Interviewer: The target is a DUF3846 domain-containing protein from Bacillota.

Target sequence: MKILICEPGKHPYEKDIEHTLENLQKIVGGYIQAIYPYDEQVAVICNEDGIFLDLEWNRVVEKYGPIKGTFFICGLDFDDFCDLTDEQIKRYKKRFWNPEMLIPTPDGMIQVVISE

Starting binder: QKKSNNPEVATWYMLVELMLKNLRRMAKNLLEDAKYSDDLEALRDRYRRIEIKYEKAKEEKQKHFGDETLEEIDDLFSEVEALMKEARRVLGLN

Predicted complex (target, then binder):
Amino acid sequence: MKILICEPGKHPYEKDIEHTLENLQKIVGGYIQAIYPYDEQVAVICNEDGIFLDLEWNRVVEKYGPIKGTFFICGLDFDDFCDLTDEQIKRYKKRFWNPEMLIPTPDGMIQVVISE
Amino acid sequence: QKKSNNPEVATWYMLVELMLKNLRRMAKNLLEDAKYSDDLEALRDRYRRIEIKYEKAKEEKQKHFGDETLEEIDDLFSEVEALMKEARRVLGLN
Repeated sequence: MKILICEPGKHPYEKDIEHTLENLQKIVGGYIQAIYPYDEQVAVICNEDGIFLDLEWNRVVEKYGPIKGTFFICGLDFDDFCDLTDEQIKRYKKRFWNPEMLIPTPDGMIQVVISE
Repeated sequence: QKKSNNPEVATWYMLVELMLKNLRRMAKNLLEDAKYSDDLEALRDRYRRIEIKYEKAKEEKQKHFGDETLEEIDDLFSEVEALMKEARRVLGLN
């Protein structure tokens, strides 16, 4: 299963993994949570407990909000996870290319996209 | 080459709301799984993890908003509390 992995502070990268629950959980470091922020057949998979753990802030994801820790994007076929297409990998690599910094303030957290 | 976008600002309200929505989902999933599983101790372990997270959500709400009435957040807290109470009943916890 071809996926796109996004780690805190890093550029996203593609990886081909065996589609098992164990492998999905290893990537996010715990139980998985699926988010569907886009109008196409893809899922964002993150740690179900992430917001409650002492993990690094990663990115703000559309329609959901801030994610802590590593997440990945995969394809969606009915209710099962599948390969991303090469076109989807290209688009989401561009979308998540730049790391983000989330800075706590008294009024909330400020998102700053880090470009080099 | 400066690609500075300042997308939607995350707030403490959004973070507390996100915690509570995740807790609601976890509690609903626990109750659904309890209908089909006979591994009572595994279900009880899941409940205890929800309880810890619920306390963290309460701490974050108190830290950033104190005793301020936040109608939608308070409704979410009440919903999660009701689900947790039902989970304790179903799992034989007091």

Designer: All structures and binding outcomes here are computed predictions, with no experiment behind them.

Interviewer: The binder's Arg25, in its first helix, grazes target Gln33. Briefly: Arg25Met and binding?

Designer: No real effect is predicted, so the starting design remains the baseline. Methionine rests against target Gln33 and Tyr64 in a shifted pose, without evident benefit.

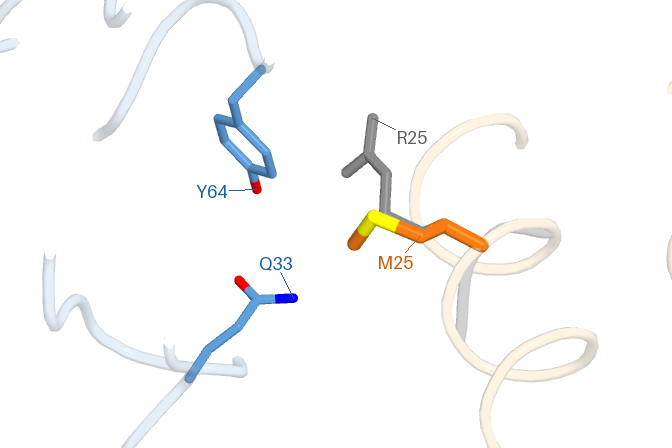
Arg25Met beside target Gln33 and Tyr64, with the old side chain gray, the new one orange and target residues blue. In every panel, a dashed line is a polar contact in that particular model; only those that persist from model to model count as bonds in the text.

Interviewer: In the same helix, Met19 packs against target Ile51 and Phe52. Would Met19Asn disrupt binding?

Designer: Yes, predicted binding suffers, and the binder cannot be placed reliably. Short, polar asparagine probably covers that hydrophobic pair poorly.

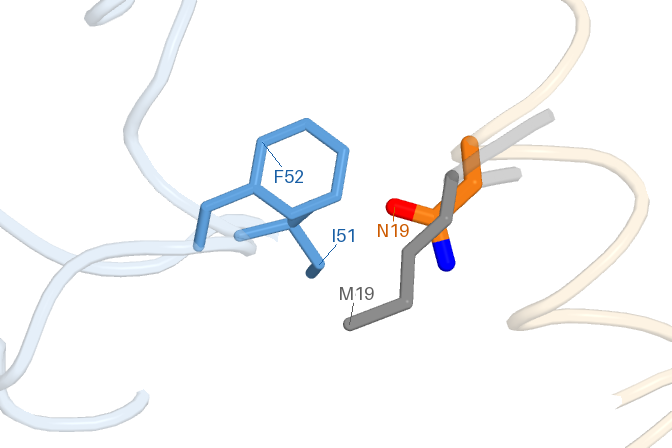
Met19Asn with target Ile51 and Phe52.

Interviewer: Asn6, in a binder loop, just brushes target Gln111. Is the Asn6Met variant a stronger binder?

Designer: No, it is predicted to bind about as well. Methionine finds no lasting partner, and the old contact was marginal.

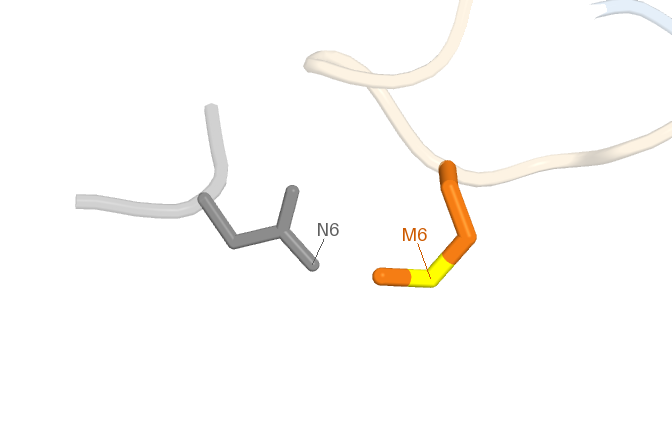
Asn6Met, with no target residue close enough to draw.

Interviewer: Leu23, in the first helix, leans on target Phe52. What does Leu23Phe do?

Designer: It impairs predicted binding and leaves the pose uncertain. A rigid ring may not fit where leucine does.

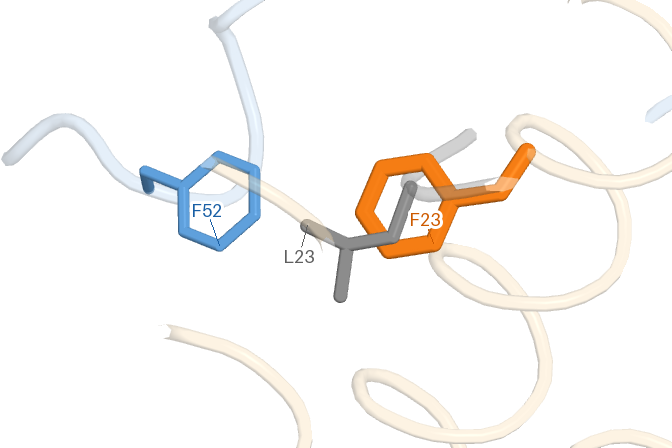
Leu23Phe with target Phe52.

Interviewer: Thr11, on the binder's strand, skims target Gly108 and Met109. Would Thr11Val disrupt binding?

Designer: No, modelled binding looks undisturbed. The pose moves and valine meets target Pro104, but trading a hydroxyl for a methyl brings no net gain.

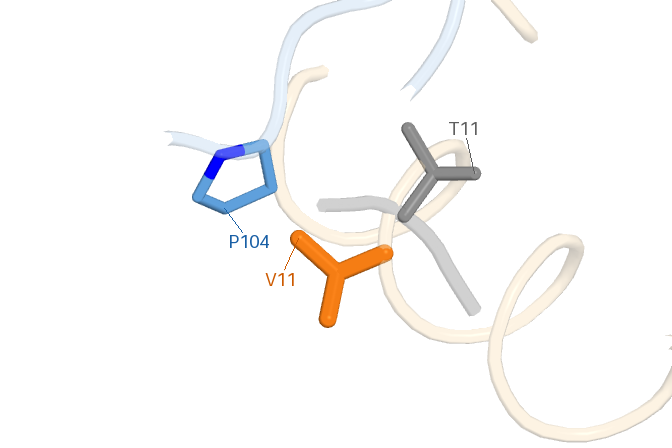
Thr11Val with target Pro104.

Interviewer: Its neighbor Ala10 forms a backbone hydrogen bond with target Met109. Does Ala10Gly bind more strongly?

Designer: No, about equally in the prediction. The binder shifts, glycine only grazes target Thr105 and Gly108, and binder Asn22 loses its hydrogen bond to target Tyr64. The contacts don't explain why this is tolerated.

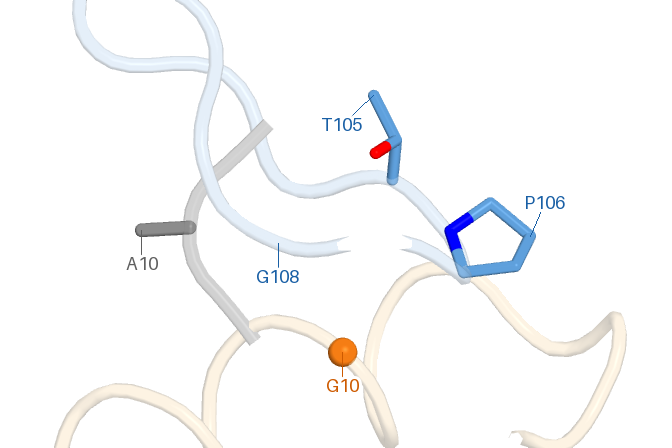
Ala10Gly with target Thr105, Pro106 and Gly108.

Interviewer: Lys56, in the second helix, hydrogen-bonds to the backbone of target Phe52. Briefly: Lys56His?

Designer: No predicted effect to speak of. Histidine hardly reaches Phe52, but in the shifted pose binder Pro7 meets target Pro106 and binder Arg25 meets target Tyr64, perhaps compensating.

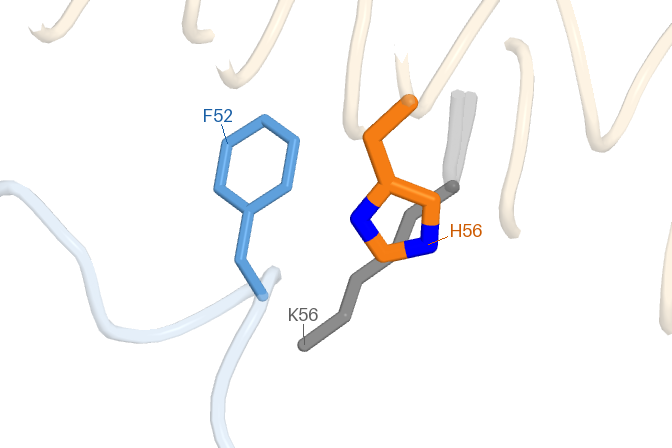
Lys56His with target Phe52.

Interviewer: Nearby, Lys53 lies against target Asp49 and Phe52, forming a salt bridge with the aspartate. Would Lys53Val disrupt binding?

Designer: Yes, the prediction worsens, and no dependable pose emerges. Valine branches close to the backbone, which may unsettle the helix or crowd this spot.

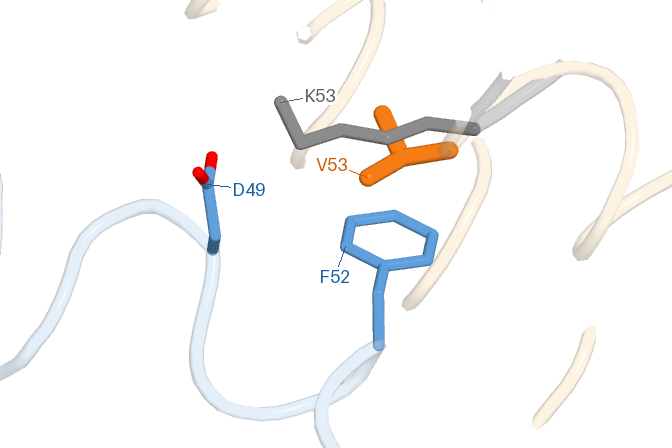
Lys53Val with target Asp49 and Phe52.

Interviewer: Trp12, early in the first helix, packs against target Pro104, Gly108 and Met109 and hydrogen-bonds to the backbone of Thr105. Is Trp12Lys a stronger binder?

Designer: No, its predicted binding is similar. The pose changes and lysine holds no steady contact. Why losing the ring costs so little is unclear.

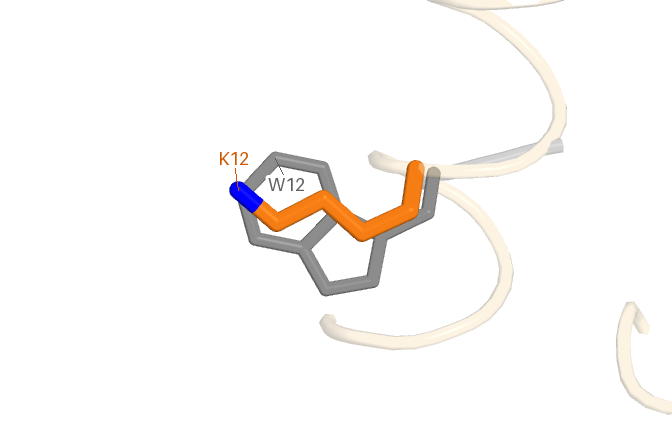
Trp12Lys, with no target residue near enough to show.

Interviewer: Back to Met19, against target Ile51 and Phe52. What does Met19Leu do to binding?

Designer: It impairs it in the model, again without a trustworthy pose. Since leucine and asparagine both fall short, hydrophobicity alone seems insufficient. Methionine's reach and flexibility probably matter.

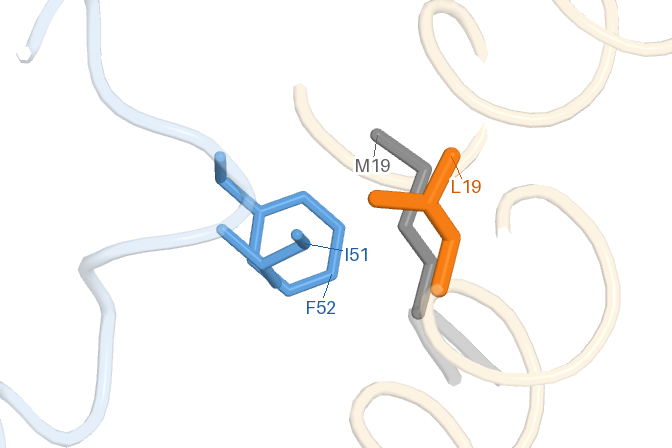
Met19Leu with target Ile51 and Phe52.

Interviewer: The baseline still has Ala10, backbone-bonded to target Met109. Would Ala10Ile disrupt binding?

Designer: No, it greatly enhances predicted binding and becomes the new baseline. Isoleucine keeps that bond and packs against target Val60, Pro66 and Met109. Binder Trp12 gains packing and a backbone hydrogen bond with target Asp107, and binder Arg25 gains a salt bridge to target Glu48. Isoleucine suits strands, and it likely fills a hydrophobic hollow that alanine and glycine leave open.

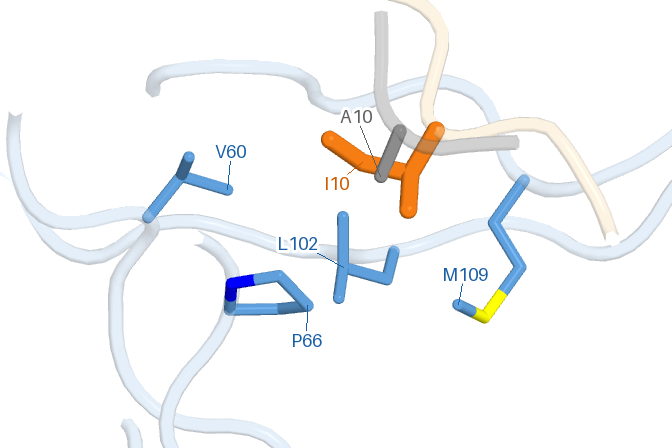
Ala10Ile with target Val60, Pro66, Leu102 and Met109.

Interviewer: Lys3, in the binder's opening loop, has no steady partner. Is Lys3Tyr a stronger binder?

Designer: No, it is expected to bind about as well, so it isn't kept. Tyrosine reaches target Ile114, but this peripheral contact seems to add little.

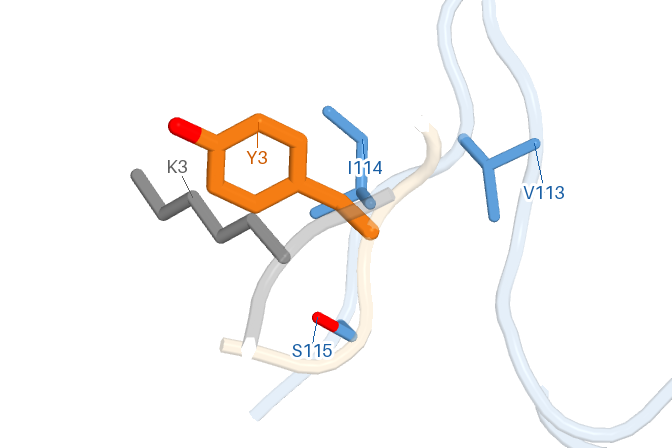
Lys3Tyr with target Val113, Ile114 and Ser115.

Interviewer: Ile10 now sits against target Val60, Pro66 and Met109. Briefly: Ile10Trp and binding?

Designer: It impairs predicted binding severely. Tryptophan lies against target Thr105 and Pro106 instead, and the binder shifts. Some packing appears elsewhere, but backbone pairing with target Met109 and Gln111 goes, as do binder Trp12's hydrogen bonds to Thr105 and Pro106. The ring is probably too large for the hollow.

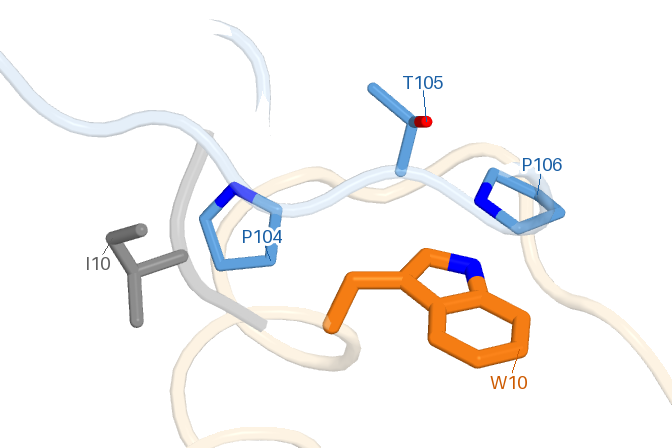
Ile10Trp with target Pro104, Thr105 and Pro106.

Interviewer: Asn22, in the first helix, hydrogen-bonds to target Gln33 and Tyr64 and touches Phe52. Would Asn22Met disrupt binding?

Designer: Yes, modelled binding drops sharply. Methionine keeps only the Phe52 contact. Binder Leu18 also loses target Pro66, and binder Arg25 loses its packing on target Gln33 and its salt bridge to Glu48. Asparagine's amide likely satisfies polar groups that methionine cannot.

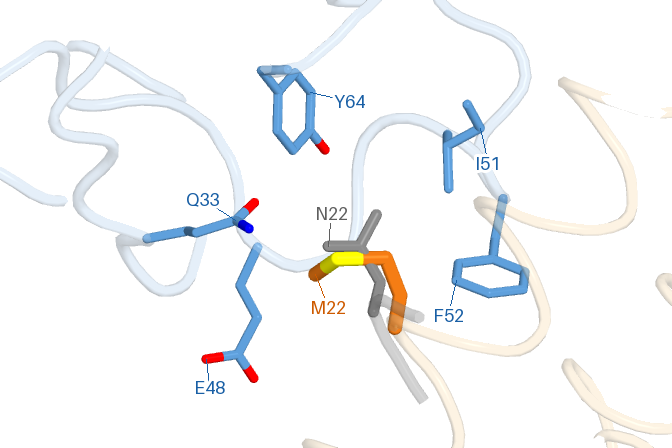
Asn22Met with target Gln33, Glu48, Ile51, Phe52 and Tyr64.

Interviewer: Lys53 still touches target Phe52 and forms its salt bridge with Asp49. Is Lys53Gly a stronger binder?

Designer: Yes, it is predicted to be stronger, and it becomes the baseline. Glycine scarcely touches target Phe52, and binder Met26 loses contact with that ring, so the contacts don't explain the gain. The salt bridge appears dispensable. Perhaps glycine relieves crowding that valine would not, though valine was tried on an earlier baseline.

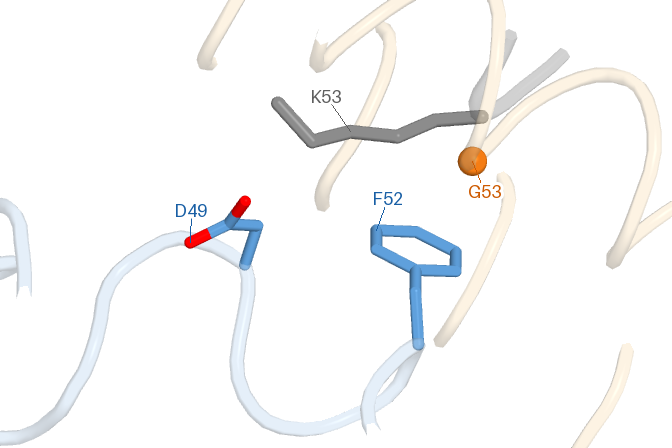
Lys53Gly with target Asp49 and Phe52.

Interviewer: Arg25 now packs against target Gln33 and hydrogen-bonds to it. What does Arg25Ser do?

Designer: Little, by the prediction, and arginine stays. Serine has no lasting contact. With methionine also neutral, this position seems permissive.

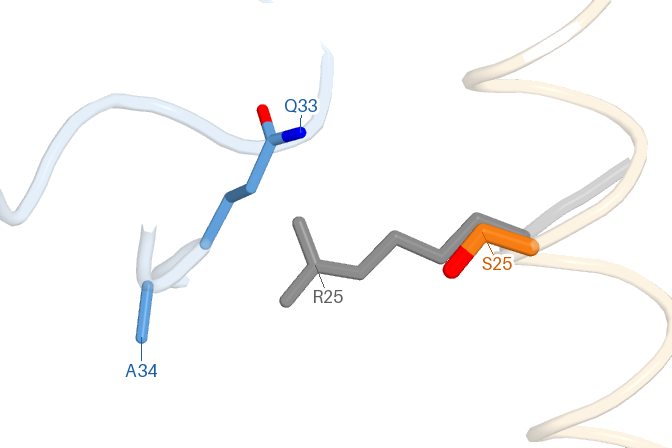
Arg25Ser with target Gln33 and Ala34.

Interviewer: Binder Arg49, in the second helix, packs against target Tyr31 and Asp49, with a salt bridge to the latter. Would Arg49Leu disrupt binding?

Designer: Yes, predicted binding is far weaker. Leucine only brushes Asp49, the pose moves, and binder Glu8 stops packing against target Gln111. Arginine's length and charge probably both count, perhaps more so with Lys53 gone.

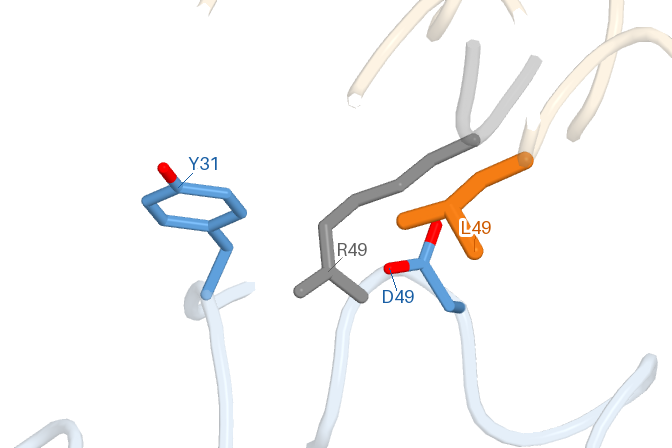
Arg49Leu with target Tyr31 and Asp49.

Interviewer: Which design comes out best?

Designer: The one carrying Ala10Ile and Lys53Gly. It has a confidently modelled interface and is predicted to bind far better than the start.

Its sequence: QKKSNNPEVITWYMLVELMLKNLRRMAKNLLEDAKYSDDLEALRDRYRRIEIGYEKAKEEKQKHFGDETLEEIDDLFSEVEALMKEARRVLGLN

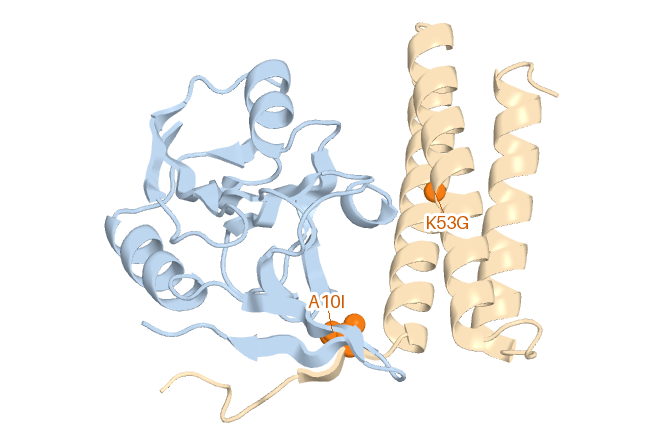
The final complex, with the target pale blue, the binder pale orange and the changed side chains as orange spheres.

Interviewer: What does this target want from a binder?

Designer: The predictions favor a strand whose Glu8 and Ile10 pair through their backbones with target Gln111 and Met109. Position 10 does best with a medium-sized, branched hydrophobic side chain against target Val60, Pro66 and Met109.

In the first helix, they favor flexible Met19 against target Ile51 and Phe52, Leu23 against Phe52, and the small amide of Asn22 bonding to Gln33 and Tyr64. Binder Leu15 and Leu18 also cover target Ile51, though neither was varied. Binder Trp12 lies along the target's Pro104 to Met109 stretch, but was replaceable in the starting design.

In the second helix, they favor long, positive Arg49 facing target Asp49, and glycine at 53. Binder positions 3, 6, 11, 25 and 56 tolerate the swaps tried without gaining from them. The predictions argue against large rings at 10 or 23, shorter side chains at 19, valine at 53, and hydrophobic replacements at 22 or 49.